# A minibinder against an SRPBCC family protein

The target is an SRPBCC family protein from Ferrovibrio sp., or possibly one domain of it.

Target sequence: MKSTDAGGDESAFVITRVVDAPRELVWRMYTQADHLKNWFGPKGFPMTHCSMDLRVGGMFHYCLQMPGGGSEMWGRWIFRAIEPPRRLVTVTSFSDAEGGVTRHPLAPGWPLHMLGETLFDDEADGKTRITVTTTALDASEAEIATFKGGFASMTQGWSGTFQQFSDYLATLK

Starting binder: SLEKIIAAAPFFGINGYALLQLIEEVFKKHDKNKGDSKKVKKAIKNLIKFMKLNGISEKDIEKVVKAVEEILKERQ

Modelled complex:
Amino acid sequence: MKSTDAGGDESAFVITRVVDAPRELVWRMYTQADHLKNWFGPKGFPMTHCSMDLRVGGMFHYCLQMPGGGSEMWGRWIFRAIEPPRRLVTVTSFSDAEGGVTRHPLAPGWPLHMLGETLFDDEADGKTRITVTTTALDASEAEIATFKGGFASMTQGWSGTFQQFSDYLATLK
Amino acid sequence: SLEKIIAAAPFFGINGYALLQLIEEVFKKHDKNKGDSKKVKKAIKNLIKFMKLNGISEKDIEKVVKAVEEILKERQ
């Protein structure tokens, strides 16, 4: 049986991590701005602005900026599904300061929107398995090819972000 | 020119955007501070620090830095 996963999508980015916390805490860390600001984003780019409207159709809007000034990096999530404590679905993009959608300024073929699904499953010993799945949303063939070419970069980014997640989680105990 | 840097170590998503911002800062310091290589060198140091902090391999760091330095030579 040669299946490239009849239920799988070769253009989907997937990463899975087990974290040492129950689902309810992991859920709060993903859905409360006061938690997100402590772990979300690359190291060295603290979150300098955030707002959270946690409802379907609502927006999480944020700015990341290197200390001492420098260019602002705005992004946003629009919530499509909120099923606590197990499933969060977002449409994500880069943003301006007013919450408008912007493109990746360096890679013009990068998709304008991405669809993210985050699953939180109970794991043994009170731990949680987080599965992030990301696809290019309403994207051209060229944009999908660019997105697939970015899988290694997204693995690097999420691995660093999950390390920050674990580090921040340790401070909550 | 920036496409060369992306091709040297393809960084997309949030890390790619952050890398772009730091690279643009290097170019801004170079263009604004002709004759003050100290500020350009500090901006390159910050770029390298970011890449190291975020687990980018030494090999990819070298590729990015070389691409940036080549572009700076072209701008002299």

All structures and binding outcomes here are computer predictions, not measurements.

## Binder helices 2 and 3

The first mutant carries A18->I in helix 2, where alanine rests against target P42, F45 and M73. Predicted stability is essentially unchanged, so the starting design remains the parent. Isoleucine keeps P42 and F45 but loses M73, suggesting that the extra bulk finds no better fit.

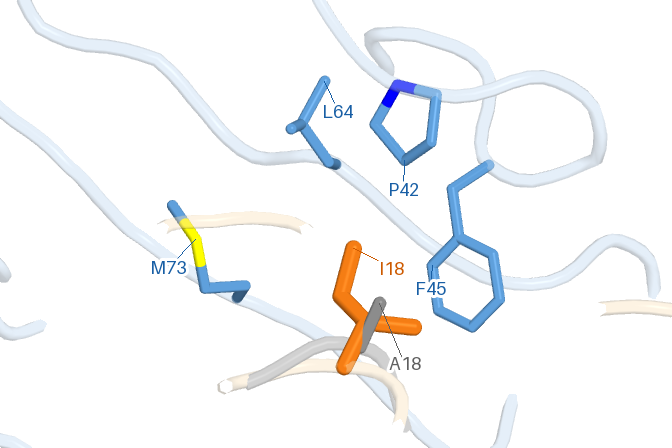
A18->I beside target P42, F45, L64 and M73, with the old side chain gray, the new one orange and target residues blue. Here and below, any dashes link polar atoms that lie close in one sampled model; only those that persist from model to model count as bonds in the text.

Next, G16->S in helix 2 is paired with N54->F in helix 3. G16 grazes target H104, while N54 lies against target K43 and hydrogen-bonds to its backbone. The pair is predicted to destabilize the complex severely, and no reliable binding arrangement emerges. Phenylalanine's side chain cannot make that hydrogen bond, although either replacement could be responsible.

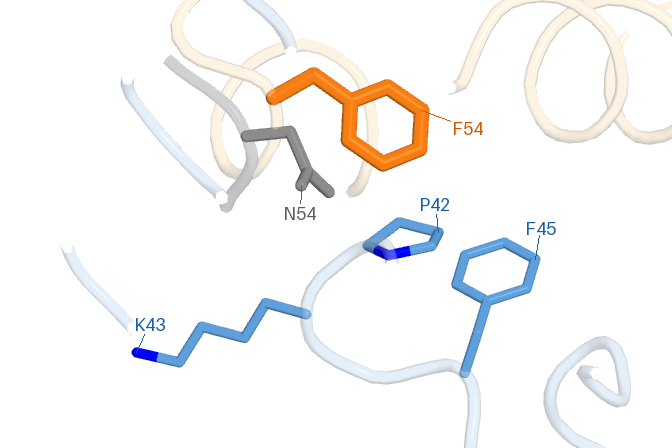
N54->F with target P42, K43 and F45.

G16->R alone puts a long, charged side chain on the glycine near target H104. The complex is predicted to be about as stable as before, and the parent stays. Arginine reaches target W110, but the binder shifts and its I6 leaves target L106, so gain and loss may cancel.

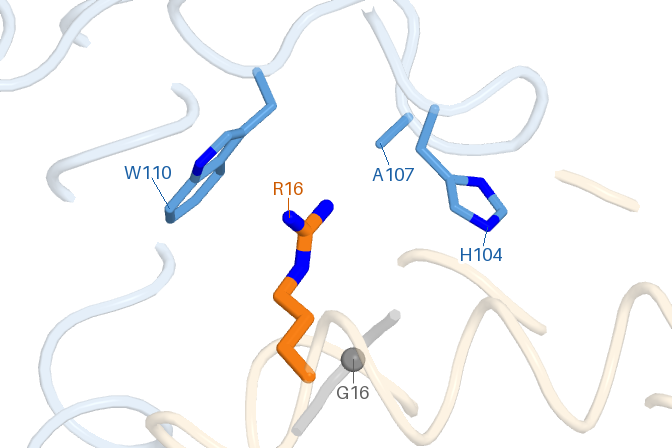
G16->R with target H104, A107 and W110.

Another mutant combines A18->S, at the alanine facing target P42, F45 and M73, with L53->Q, at a helix 3 leucine that brushes target K43. Together they are predicted to destabilize the complex greatly, leaving its geometry uncertain. A hydroxyl may sit poorly among nonpolar neighbors, or the binder may need its leucine; the two effects cannot be separated.

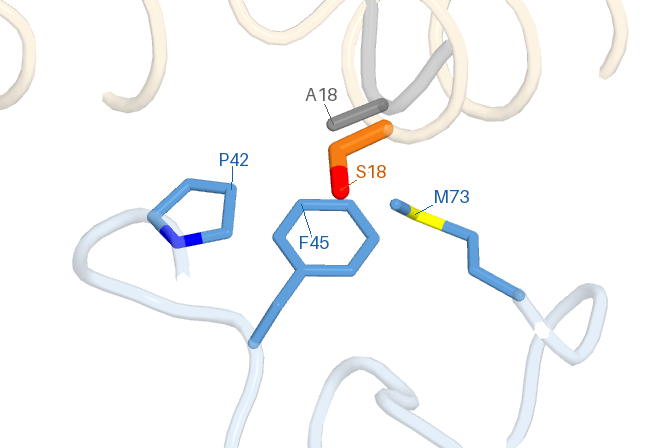
A18->S, overlaid on the parent's pose, with target P42, F45 and M73.

I14->L and G55->D come together. I14, in helix 2, packs against target P42, L64 and M73, and G55, in a loop, only skims target Q156. Predicted stability hardly moves, and neither replacement is kept. Leucine retains the old partners and adds target F40, as might be expected of a similar hydrophobe, while D55 forms a backbone hydrogen bond to Q156. Binder I6 again loses target L106.

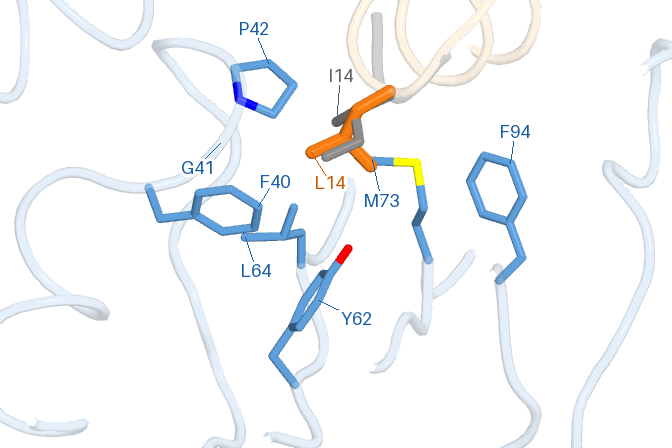
I14->L among target F40, P42, Y62, L64, M73 and F94.

N54->Y changes only the asparagine that hydrogen-bonds to the backbone of target K43. It is predicted to destabilize the complex, and the mutant cannot be placed with confidence. A bulky ring probably cannot stand in for the small amide, which may also account for part of the earlier loss with phenylalanine.

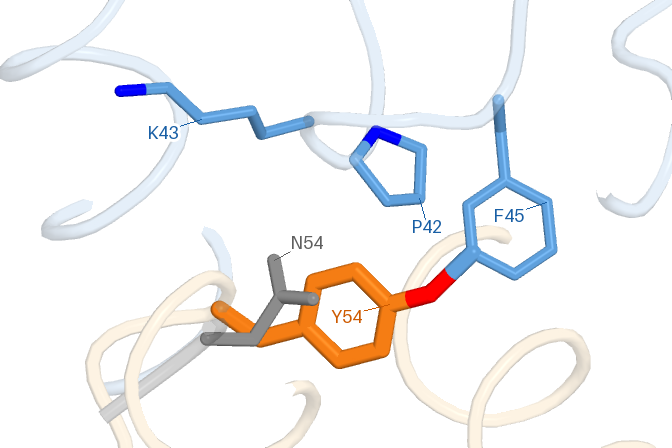
N54->Y with target P42, K43 and F45.

## Around target M73, F94 and W110

Y17->I and F50->A alter helices 2 and 3, respectively. Y17 lies on target M73, F94 and P105, and F50 on target P42 and F45. This mutant is predicted to stabilize the complex substantially and becomes the parent. I17 keeps M73 and F94, and A50 keeps F45. The binder also moves: A9 gains a backbone hydrogen bond to target S153, F12 packs against that serine, and I14 reaches target Y62. Removing bulk may let the helices settle better, though neither replacement can be credited alone.

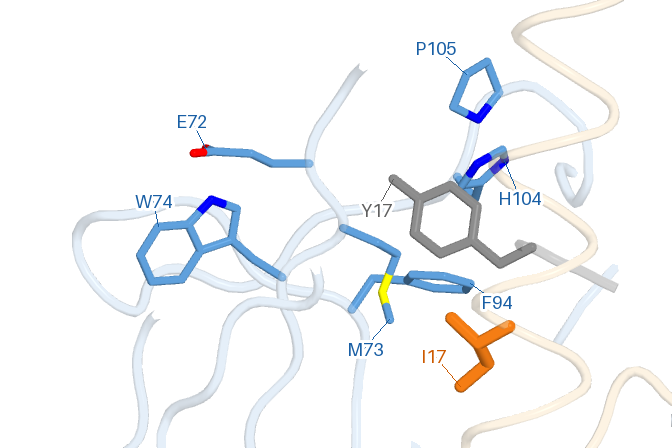
Y17->I with target M73, F94, H104 and P105.

In the new parent, Q21 of helix 2 packs against target M66, E72 and M73 and hydrogen-bonds to target S71 and H104. The replacement Q21->M is predicted to destabilize the complex markedly and is dropped. Methionine still touches M66 and M73, but the hydrogen bonds disappear. This site seems to need a polar tip as well as a long side chain.

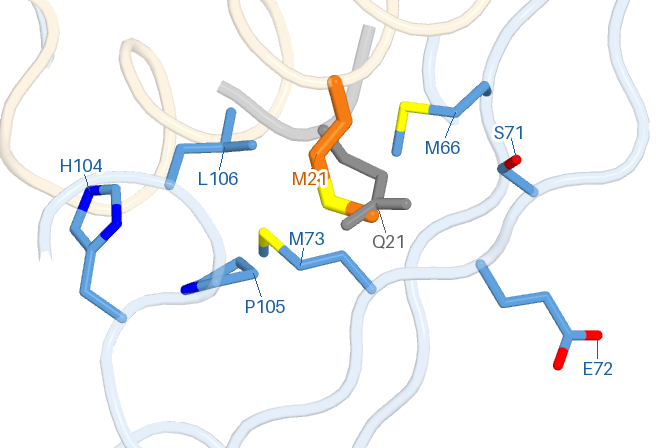
Q21->M with target M66, S71, E72, M73 and H104.

F12->G removes a loop side chain that contacts target W110, G150, S153 and M154. The change is predicted to stabilize the complex, and this mutant takes over as parent. G12 makes a backbone hydrogen bond to S153, binder N15 gains target G157, and binder I17 gains target H104 and A107. Despite its contacts, the ring may have been keeping the loop and helix 2 from a closer fit.

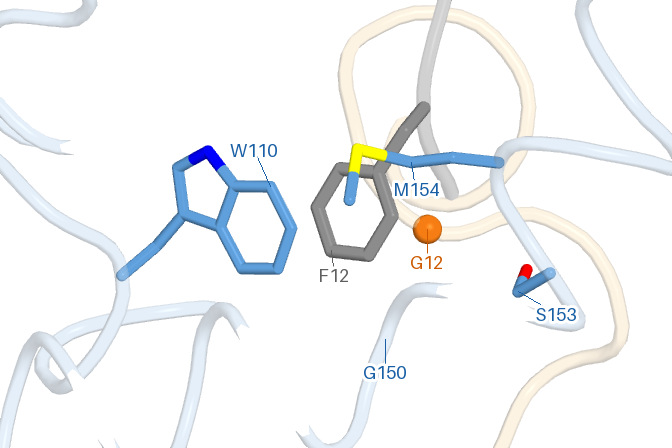
F12->G with target W110, G150, S153 and M154.

## Near target P42, Q156 and L106

N15->L replaces a helix 2 residue that touches target P42 and G157 and hydrogen-bonds to target T161 and the G157 backbone. The prediction is neutral, leaving the parent in place. Leucine packs against target P42, Q156 and G157, and this added packing may offset the lost hydrogen bonds.

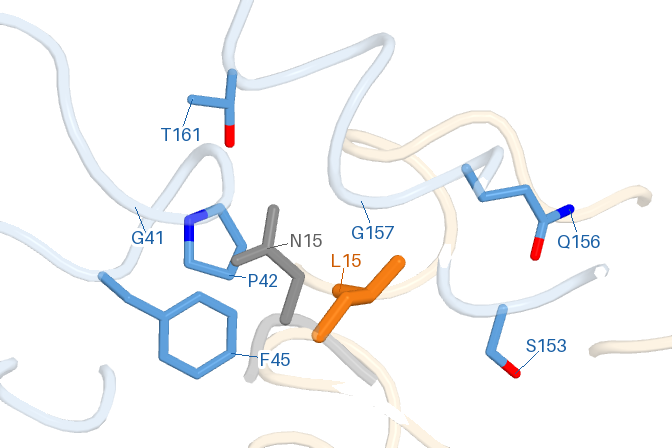
N15->L with target P42, Q156, G157 and T161.

The next mutant joins A18->V to N54->R. A18 now contacts target F45 and M73, while N54 touches target P42 and K43, still bonded to the latter's backbone. A large destabilization of the complex is predicted, with no dependable pose. Since isoleucine was tolerated at 18 and tyrosine alone was costly at 54, losing the asparagine is the likelier cause, although valine may contribute.

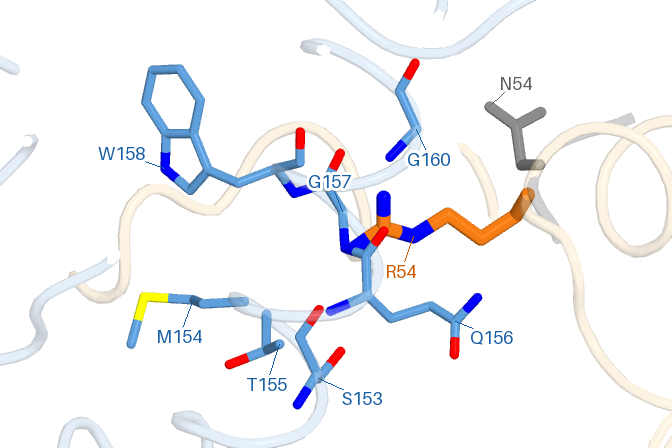
N54->R, overlaid on the parent's pose, with target residues S153 through W158 and G160.

G55->S changes the loop glycine, which in this parent makes a backbone hydrogen bond to target Q156. The replacement is predicted to destabilize the complex sharply and is discarded. Serine has no persistent target contact, and binder Q21 loses target L106. The missing hydrogen bond may matter, but glycine is not strictly required for it: aspartate formed one in an earlier mutant.

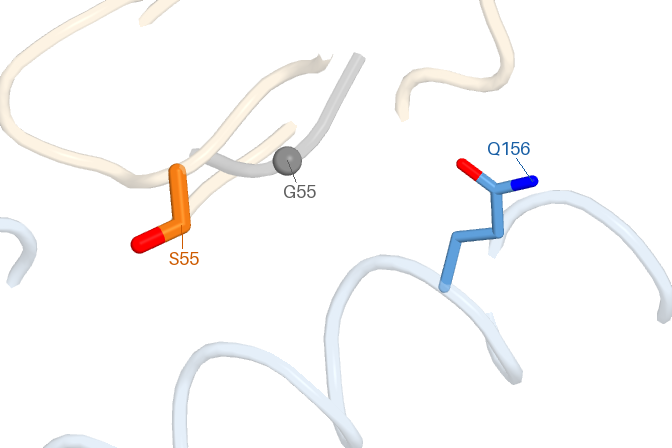
G55->S near target Q156.

L20->T alters a helix 2 leucine resting on target L106. Predicted stability falls steeply, so the parent is retained. Threonine still touches L106, but contacts rearrange elsewhere, with binder N15 leaving target G157 and bonding to target Q164. Smaller, more polar and less suited to a helix, threonine probably supports this part of the interface less well.

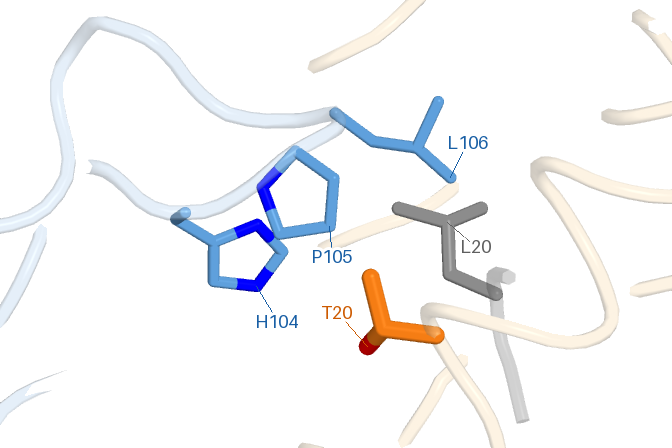
L20->T with target H104, P105 and L106.

## Along the target helix bearing S153

A9->Y enlarges a loop residue that by now has no lasting contact with the target. It is predicted to stabilize the complex and is carried into the parent. Tyrosine packs against target S153, and its broad ring likely covers helix surface that alanine leaves exposed.

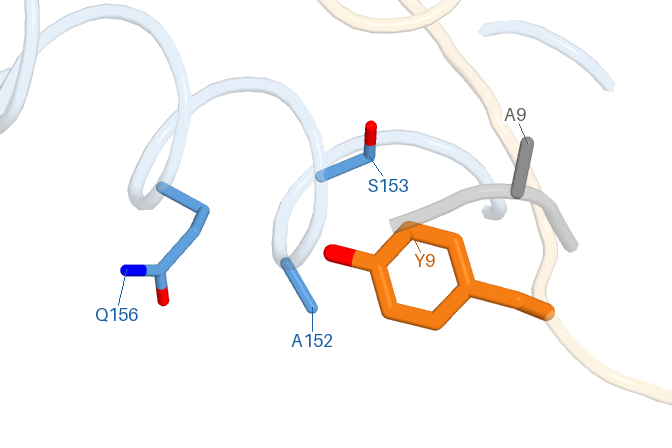
A9->Y with target A152, S153 and Q156.

N15->L is then tried on this parent, where asparagine touches target G41, P42 and G157 and hydrogen-bonds to target T161 and the G157 backbone. The complex is predicted to be neither appreciably stabilized nor destabilized, and asparagine stays. Leucine again contacts target P42, Q156 and G157, apparently trading polar bonds for packing of similar value.

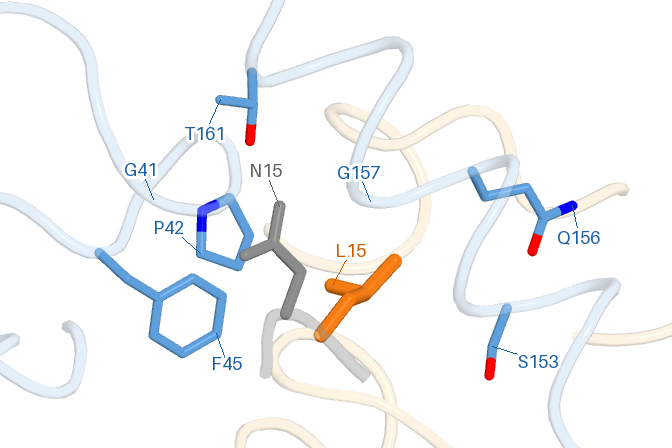
N15->L with target G41, P42, Q156, G157 and T161.

## The interface as a whole

The best design carries A9->Y, F12->G, Y17->I and F50->A. Its modelled interface is confident, and the complex is predicted to be much more stable than at the start.

Final binder: SLEKIIAAYPFGGINGIALLQLIEEVFKKHDKNKGDSKKVKKAIKNLIKAMKLNGISEKDIEKVVKAVEEILKERQ

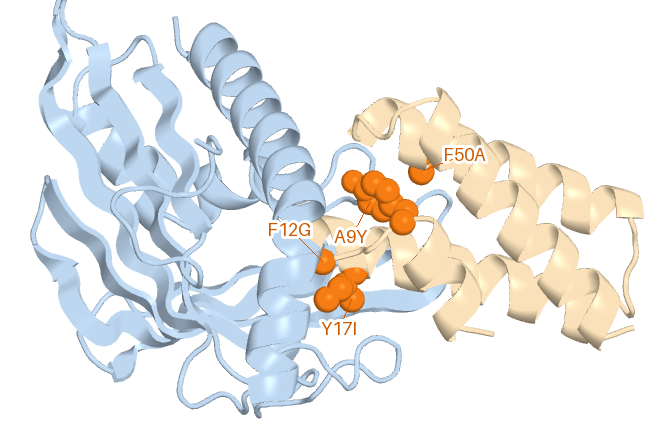
The final complex, with the target pale blue, the binder pale orange and the changed side chains as orange spheres.

The predictions favor a binder whose helix 2 presents aliphatic side chains to the target's nonpolar surfaces: isoleucine or leucine at 14, I17 against target F94 and W110, A18 against F45 and M73, and L20 against L106. I17 is supported only in combination with A50. In the preceding loop, they favor tyrosine at 9 and glycine at 12, both meeting target S153.

The favored polar anchors are binder Q21, bonded to target S71 and H104, and binder N54 and G55, bonded to target K43 and Q156. Binder E25 also bonds to S71, though it was never varied. Position 15 accepts asparagine or leucine. The predictions argue against methionine at 21, threonine at 20, serine at 55 and bulky residues at 54, and against keeping large rings merely because they touch the target.